# A helical minibinder against a CheW-like domain

The starting design was a 63-residue, three-helix minibinder set against a CheW-like domain-containing protein from Methylophaga. The structures and binding effects described here were all computed, not measured.

Target sequence: MKSSANSPLDNDLYQLIVIEDQQYALPVHCITTVLALENVLRLPGTNSWLSGVVHVRNAIVPVVNMNKLIEVDVPPHQFNCPLLVLLHHPLDSQRLLGLSVTDVTILMYHSELAEMASSSSTHQCLINSVNDDSQKIHLLDIANLFEQLLQGQN

Starting design: SEKEEFREAAKEWGYPSASELARRILEILVGLSPEGRRQYEELEELAEELEEEYERERRRRRR

The two are predicted to dock like this:
Amino acid sequence: MKSSANSPLDNDLYQLIVIEDQQYALPVHCITTVLALENVLRLPGTNSWLSGVVHVRNAIVPVVNMNKLIEVDVPPHQFNCPLLVLLHHPLDSQRLLGLSVTDVTILMYHSELAEMASSSSTHQCLINSVNDDSQKIHLLDIANLFEQLLQGQN
Amino acid sequence: SEKEEFREAAKEWGYPSASELARRILEILVGLSPEGRRQYEELEELAEELEEEYERERRRRRR
Repeated sequence: MKSSANSPLDNDLYQLIVIEDQQYALPVHCITTVLALENVLRLPGTNSWLSGVVHVRNAIVPVVNMNKLIEVDVPPHQFNCPLLVLLHHPLDSQRLLGLSVTDVTILMYHSELAEMASSSSTHQCLINSVNDDSQKIHLLDIANLFEQLLQGQN
Repeated sequence: SEKEEFREAAKEWGYPSASELARRILEILVGLSPEGRRQYEELEELAEELEEEYERERRRRRR
């Protein structure tokens, strides 16, 4: 198969993941590691998207459920998230964030994702998305994700 | 109870006390969300309660 419209700047590699019934894609270079999600300490009175914290790599790391953060309707109690995808901020590798994840699937180049039909996110969570006609893939901007977790009432 | 969960986590994760663990968690969350400090009021209250209980236990042990 021949690629006829390759941009040299669009060759970043993305990891596709599944969170419950939703698909996400995120840059591989922001993934520190993938672990089993174990021993989450719940926090009183925090937002529902903040599942709690874990202790990994000698650090305390917040664990986020992306579906709750972007407020996507997921059938209750039908899915689990047995994996922790540990991320680091692209500009500061000491800043860590964990995603609770159902499955880690395939790798795709950004150029492959860019060939899919795209739409803006309607939830104003500042996460871009890409549509294949049969299913939506939420394309994560990791730096933006860190900033959006911090905005609260902005 | 939430206090017991924090005490168990502190022991397992190598923190000297549940109150020190709670304060470290607050530092991390405020670092992620400086403007979201209001979101963590209940965690701040828990951290204060754990600190007060730790200080009471220290005073009792010194006898």

Helix 1 lay along target L41 and P44, with its W13 reaching target V53, V54 and H55. Helix 2 presented I25, I28, L29 and L32 to a hydrophobic surface including target L43, L50, I60 and P62. Helix 3 ran beside the target loop from P44 to N47. Each trial mutated the running best, initially this design.

## Trial 1: A9S and I25Y

Binder A9 rested on target L41, and binder I25 on target L43, V53 and I60. Per the model, A9S with I25Y probably lowered affinity sharply. No reliable binding pose emerged. A hydroxyl and a bulky ring may both have suited these close hydrophobic contacts poorly.

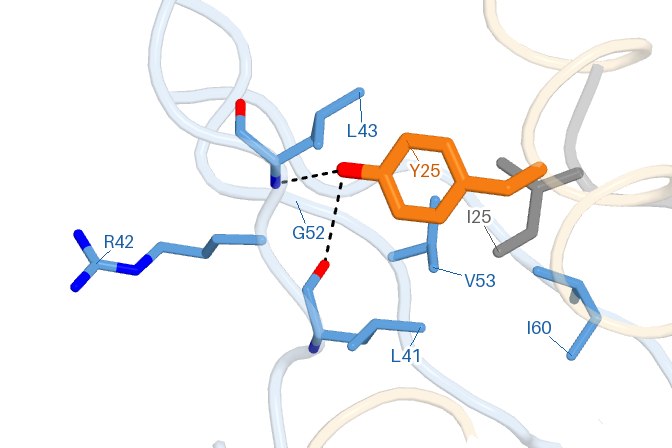
I25Y beside target L43, V53 and I60, with the old side chain gray, the new one orange and target residues blue. Dashes in these pictures mark polar contacts in a single prediction; only those that persist from model to model count as bonds in the text.

## Trial 2: L29V and Q39K

Binder L29 lay against target L50 and P62, while binder Q39 hydrogen-bonded to target N47. Compared with the running best, L29V with Q39K was predicted to reduce affinity greatly. The shorter valine only grazed target L43, and the lysine moved to target G45. Binder E42 also lost its hold on target P44 and G45. New contacts elsewhere apparently could not offset these losses.

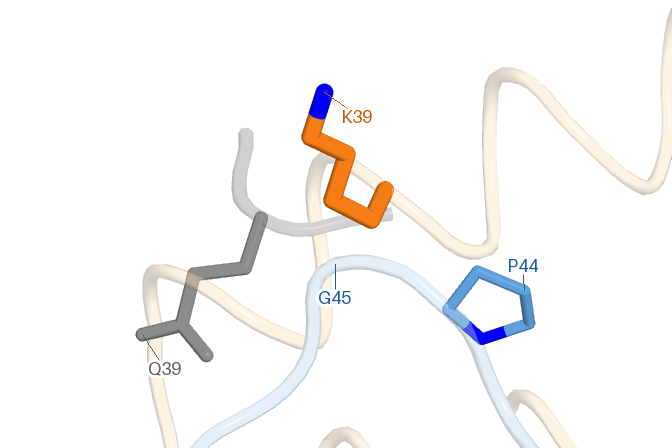
Q39K near target P44 and G45, with the old binder laid onto the new pose.

## Trial 3: E2R, P34V and R38E

Binder E2 touched target P44, binder P34 brushed target L150, and binder R38 had no steady partner. With E2R, P34V and R38E, predicted affinity was about the same, and the running best stood. R2 still met target P44, while the other two made no lasting contact. Arginine's aliphatic stem could presumably cover the proline much as glutamate's had.

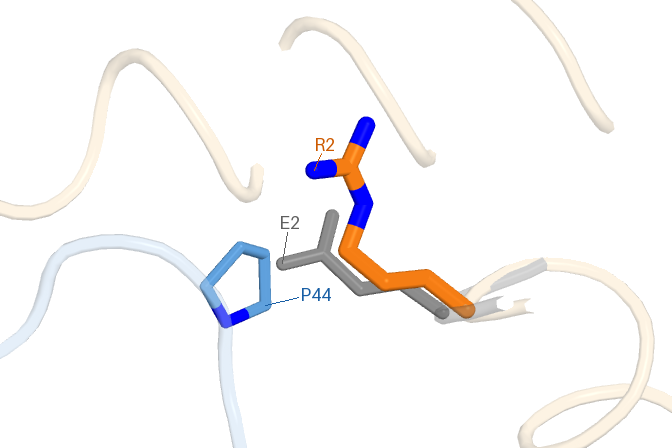
E2R beside target P44.

## Trial 4: E5Y, Y15Q and L46F

Binder E5 formed a salt bridge with target R42, binder Y15 leaned on target I60, and binder L46 on target P44. E5Y, Y15Q and L46F together probably weakened binding severely, according to the model. The complex had no dependable pose. The lost charge pair, the lost ring at 15 and the added bulk at 46 were all plausible causes.

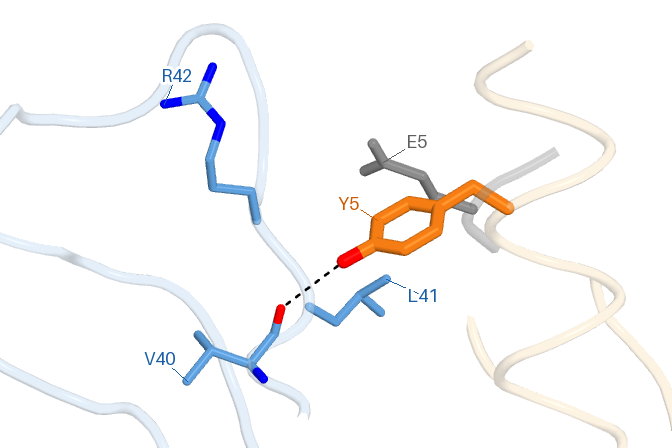
E5Y near target V40, L41 and R42.

## Trial 5: I25A, E35G and E55R

Binder I25 spanned target L43, V53 and I60. Binder E35 skimmed target Q151, and binder E55 made no steady contact. I25A, E35G and E55R were predicted to reduce affinity relative to the running best. Alanine retained only a faint touch on target L43, and neither G35 nor R55 engaged the target. Despite new contacts elsewhere, an underfilled hydrophobic patch was the likeliest cost.

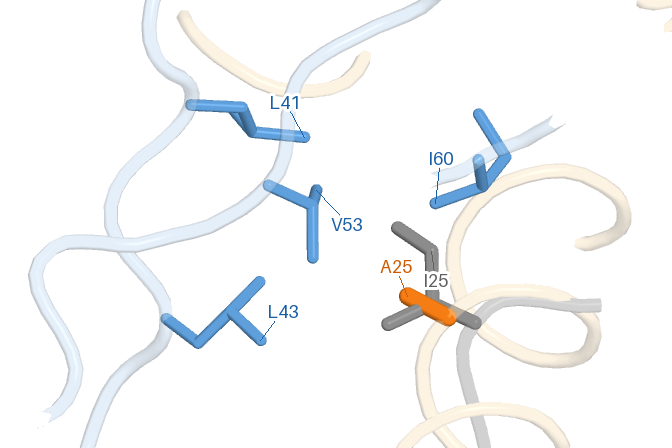
I25A among target L41, L43, V53 and I60.

## Trial 6: A9P and I25M

Binder A9 sat on target L41, and binder I25 against target L43, V53 and I60. Under A9P and I25M, predicted affinity fell steeply. The binder could not be placed with confidence. Proline may have disrupted helix 1, and flexible methionine may have fitted less well than branched isoleucine.

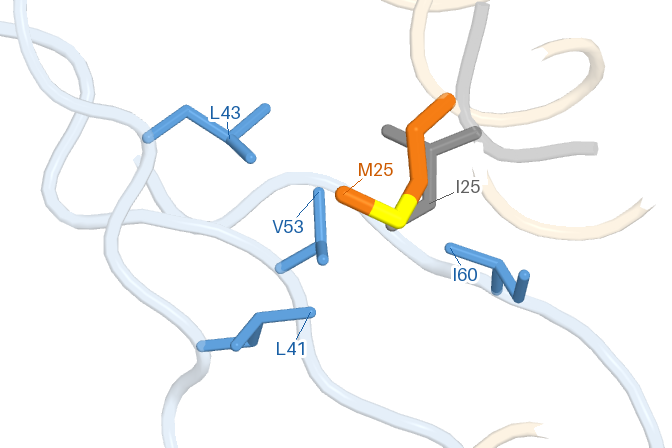
I25M among target L41, L43, V53 and I60.

## Trial 7: I28T, S33W and Q39E

Binder I28 contacted target I60 and P62, loop residue S33 of the binder grazed target L149 and L150, and binder Q39 hydrogen-bonded to target N47. Per the model, I28T, S33W and Q39E probably boosted affinity, and this variant became the running best.

The tryptophan nestled among target W49, L50, P62, L97, L149 and L150, a hydrophobic pocket that serine had been too small to fill. T28 kept only target I60, and E39 lost the hydrogen bond. Burial of the indole was therefore the likely source of the gain, although it was not tested alone.

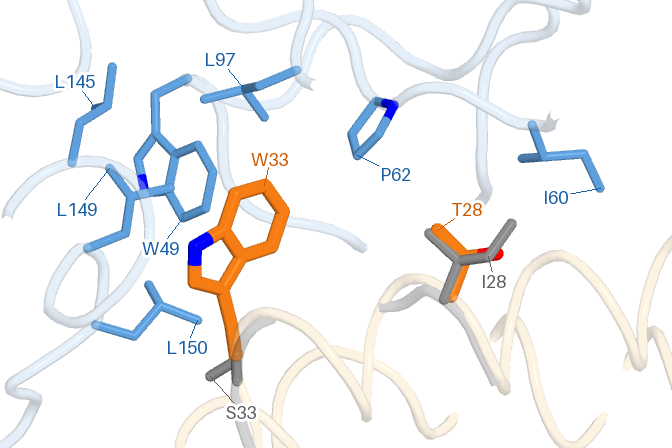
S33W and I28T with target W49, I60, P62, L97, L149 and L150.

## Trial 8: E35Q and Y40R

Binder E35 lightly touched target L150, Q151 and G152, and binder Y40 just reached target T46. Against the new running best, E35Q with Y40R was predicted to reduce affinity. Neither replacement held a contact, and the pose shifted. Binder L32 found new partners, but binder W33 lost target P62 and L149. These peripheral positions may have helped keep the tryptophan seated.

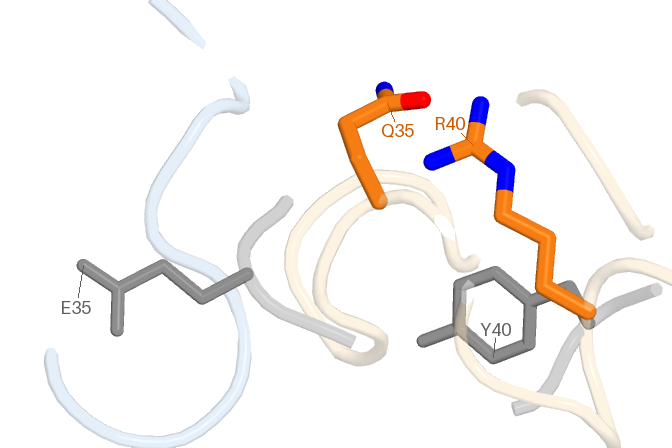
E35Q and Y40R, with the old binder laid onto the new pose and no target residue close enough to draw.

## Trial 9: W33F, E35F and L43Y

Binder W33 filled its pocket, binder E35 skirted target L150 to G152, and binder L43 rested on target P44. Predicted affinity with W33F, E35F and L43Y was far lower. F33 kept target W49, L50 and L149 but missed P62, L97 and L150, and F35 found no stable partner. Y43 hydrogen-bonded to the backbone of target P44, while binder E42 lost target P44 and G45. Both the smaller ring at 33 and the disturbed loop contacts probably mattered.

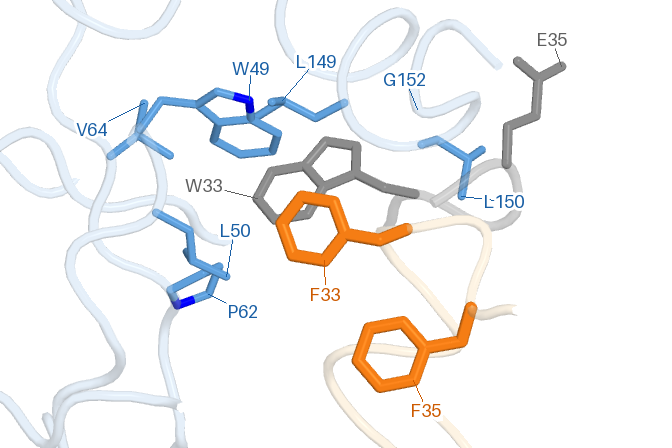
W33F and E35F near target W49, L50, P62, L149, L150 and G152.

## Trial 10: E2R, E5F and E42A

Binder E2 met target P44, and binder E5 paired with target R42. Binder E42 lay across target P44 and G45, hydrogen-bonding to the glycine's backbone. The model suggested that E2R, E5F and E42A lowered affinity sharply. No trustworthy pose was found. Since E2R had been tolerated in trial 3, suspicion fell on the other two, each of which removed a polar interaction.

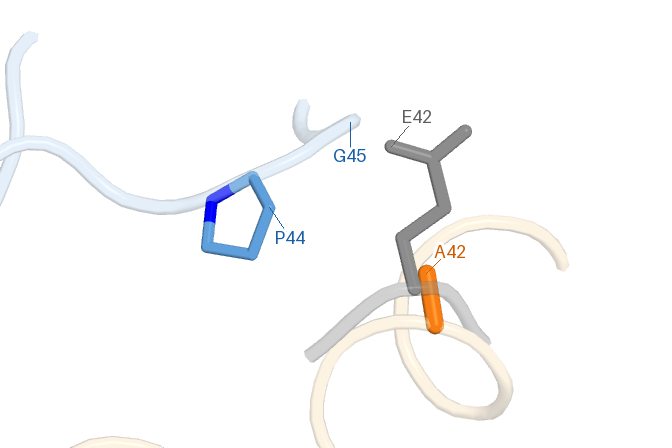
E42A beside target P44 and G45, with the variant laid onto the earlier design's pose.

## Trial 11: W13K and E35N

Binder W13 covered target L41, V53, V54 and H55, while binder E35 lay loosely by target L150 to G152. W13K with E35N was predicted to bind less tightly than the running best. Lysine kept only target H55, and asparagine brushed target Q151. A narrow, charged side chain was probably a poor substitute for a broad ring on this largely nonpolar surface.

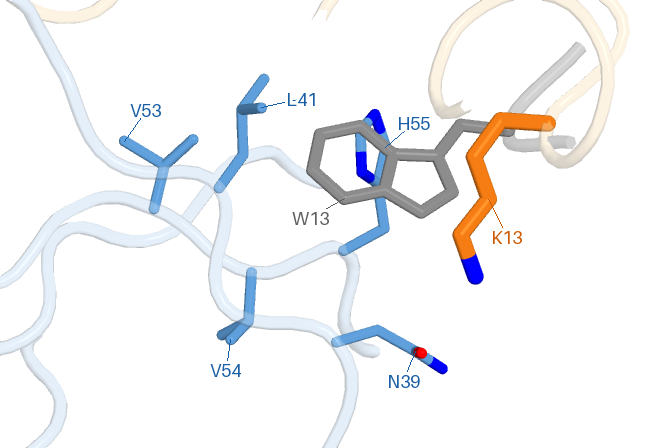
W13K beside target L41, V53, V54 and H55.

## Trial 12: L29T and W33Y

Binder L29 by now touched target L43, L50 and P62 only lightly, and binder W33 occupied its pocket. With L29T and W33Y, modelled affinity worsened. The pose shifted, T29 made only glancing contacts, and Y33 left the pocket to graze target N47 and G152. Tyrosine offered less nonpolar surface than tryptophan, and its hydroxyl may have been costly to bury.

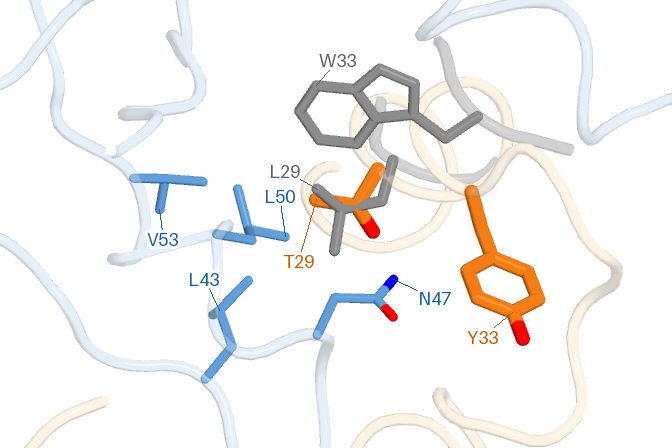
W33Y and L29T near target L43, N47, L50 and V53, with the old binder laid onto the new pose.

## Trial 13: F6P and E12K

Binder F6 lay over target L41 and P44, and binder E12 just reached target N39. Per the model, F6P with E12K probably cut affinity severely. The prediction settled on no reliable arrangement. Proline was the stronger suspect, since it removed an aromatic contact and a backbone hydrogen-bond donor within helix 1.

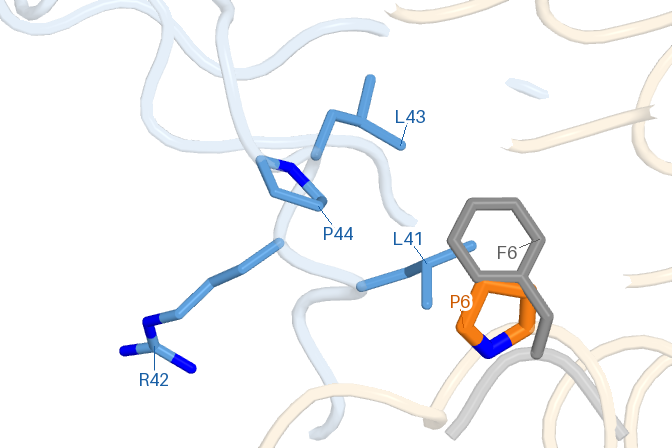
F6P near target L41, R42, L43 and P44.

## Trial 14: E2Y and G36H

Binder E2 touched target P44, and G36, in the binder's loop, lay in faint contact with target L150. E2Y with G36H was predicted to enhance affinity, and the variant became the running best.

Y2 spread across target R42, L43 and P44. H36 lay against target W49 and G152 and hydrogen-bonded to target N47 and the backbone of target L149. An imidazole, both flat and polar, seemed well matched to this mixed rim of the pocket. Both mutations added contacts, so the credit could not be divided.

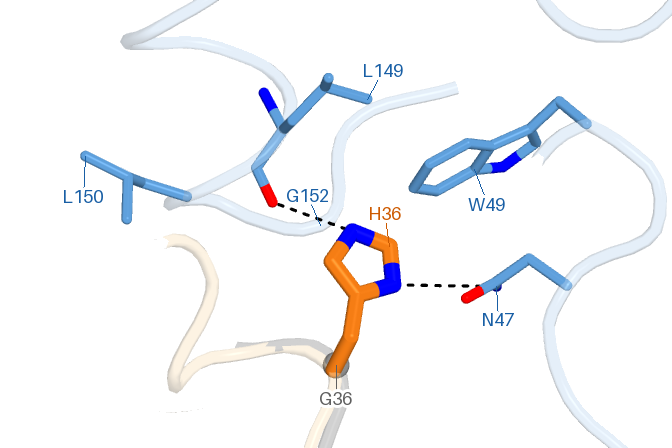
G36H among target N47, W49, L149, L150 and G152.

## Trial 15: L32I and L43Y

Binder L32 rested on target P62, and binder L43 on target P44. After L32I and L43Y, predicted affinity dropped sharply. I32 added contacts with target W49 and L149, including a backbone hydrogen bond to the latter, and Y43 again bonded to the backbone of target P44. However, binder Y2 lost target R42 and L43, and binder E35 lost target L150. As in trial 9, Y43 may have displaced its neighbours, but the contacts did not explain so large a fall.

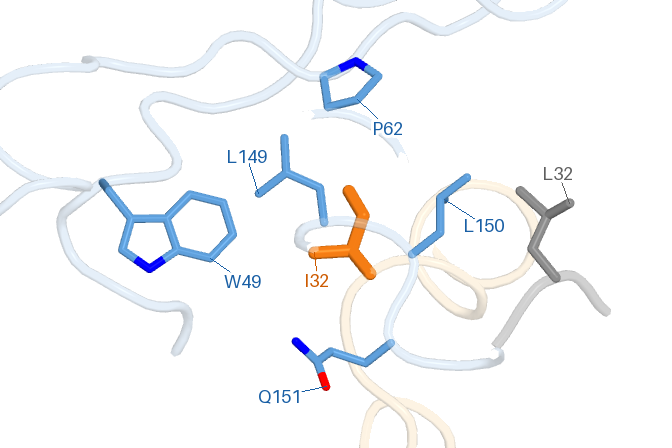
L32I near target W49, P62, L149 and L150, with the old binder laid onto the new pose.

## Trial 16: I25Y, L32V and Y40R

Binder I25 sat against target L43, V53 and I60, binder L32 met target P62, and binder Y40 grazed target T46. According to the model, I25Y, L32V and Y40R probably lowered affinity greatly. As with I25Y in trial 1, no credible pose remained. This pointed to crowding at position 25, although the other two mutations could have contributed.

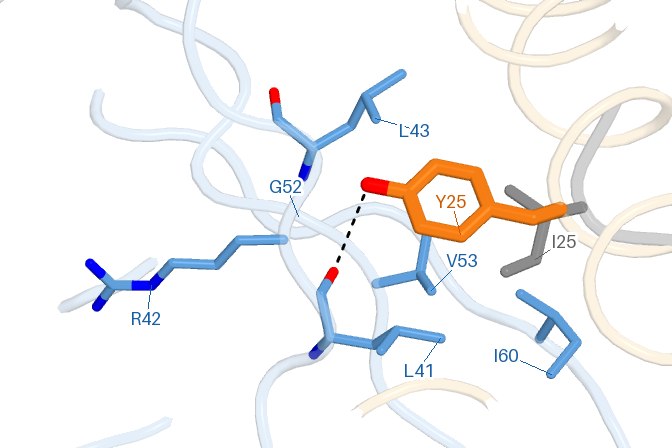
I25Y beside target L41, L43, V53 and I60.

## The resulting design

The overall best came from trial 14 and carried E2Y, I28T, S33W, G36H and Q39E. It was predicted, with a confidently modelled interface, to bind far better than the starting design.

Final sequence: SYKEEFREAAKEWGYPSASELARRILETLVGLWPEHRREYEELEELAEELEEEYERERRRRRR

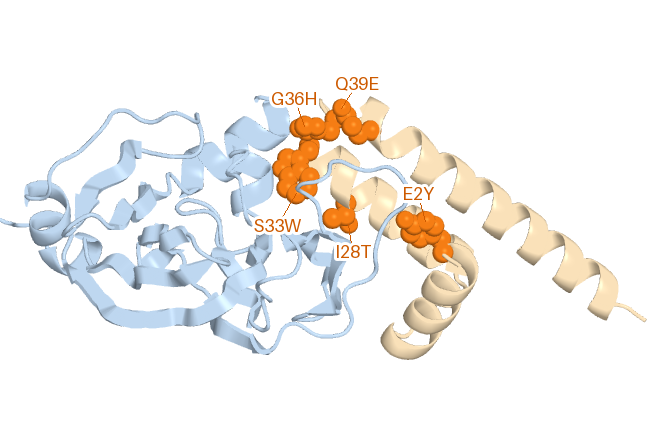
The whole final complex, with the target pale blue, the binder pale orange and side chains that differ from the start as orange spheres.

## What this target wants from a binder

The predictions favored two tryptophans on the binder, one at 33 in the pocket lined by target W49, L50, P62, L97, L149 and L150, and one at 13 over target L41 and V53 to H55. Between them they favored aliphatic side chains, with isoleucine at 25 and leucines at 29 and 32. Variants with smaller, longer or aromatic residues at 25 all fared worse, though always alongside other mutations.

At the edges, they favored histidine at 36 for hydrogen bonds to target N47 and the L149 backbone. Around target L41 to G45, the preferred binder residues were aromatics at 2 and 6, alanine at 9, leucines at 43 and 46, and glutamate at 42 for the target G45 backbone.

The predictions argued against proline in helix 1, tyrosine at 25 or 43, smaller rings at 33 and aromatic replacements for binder E5. New contacts tended not to pay when they came at the expense of established ones.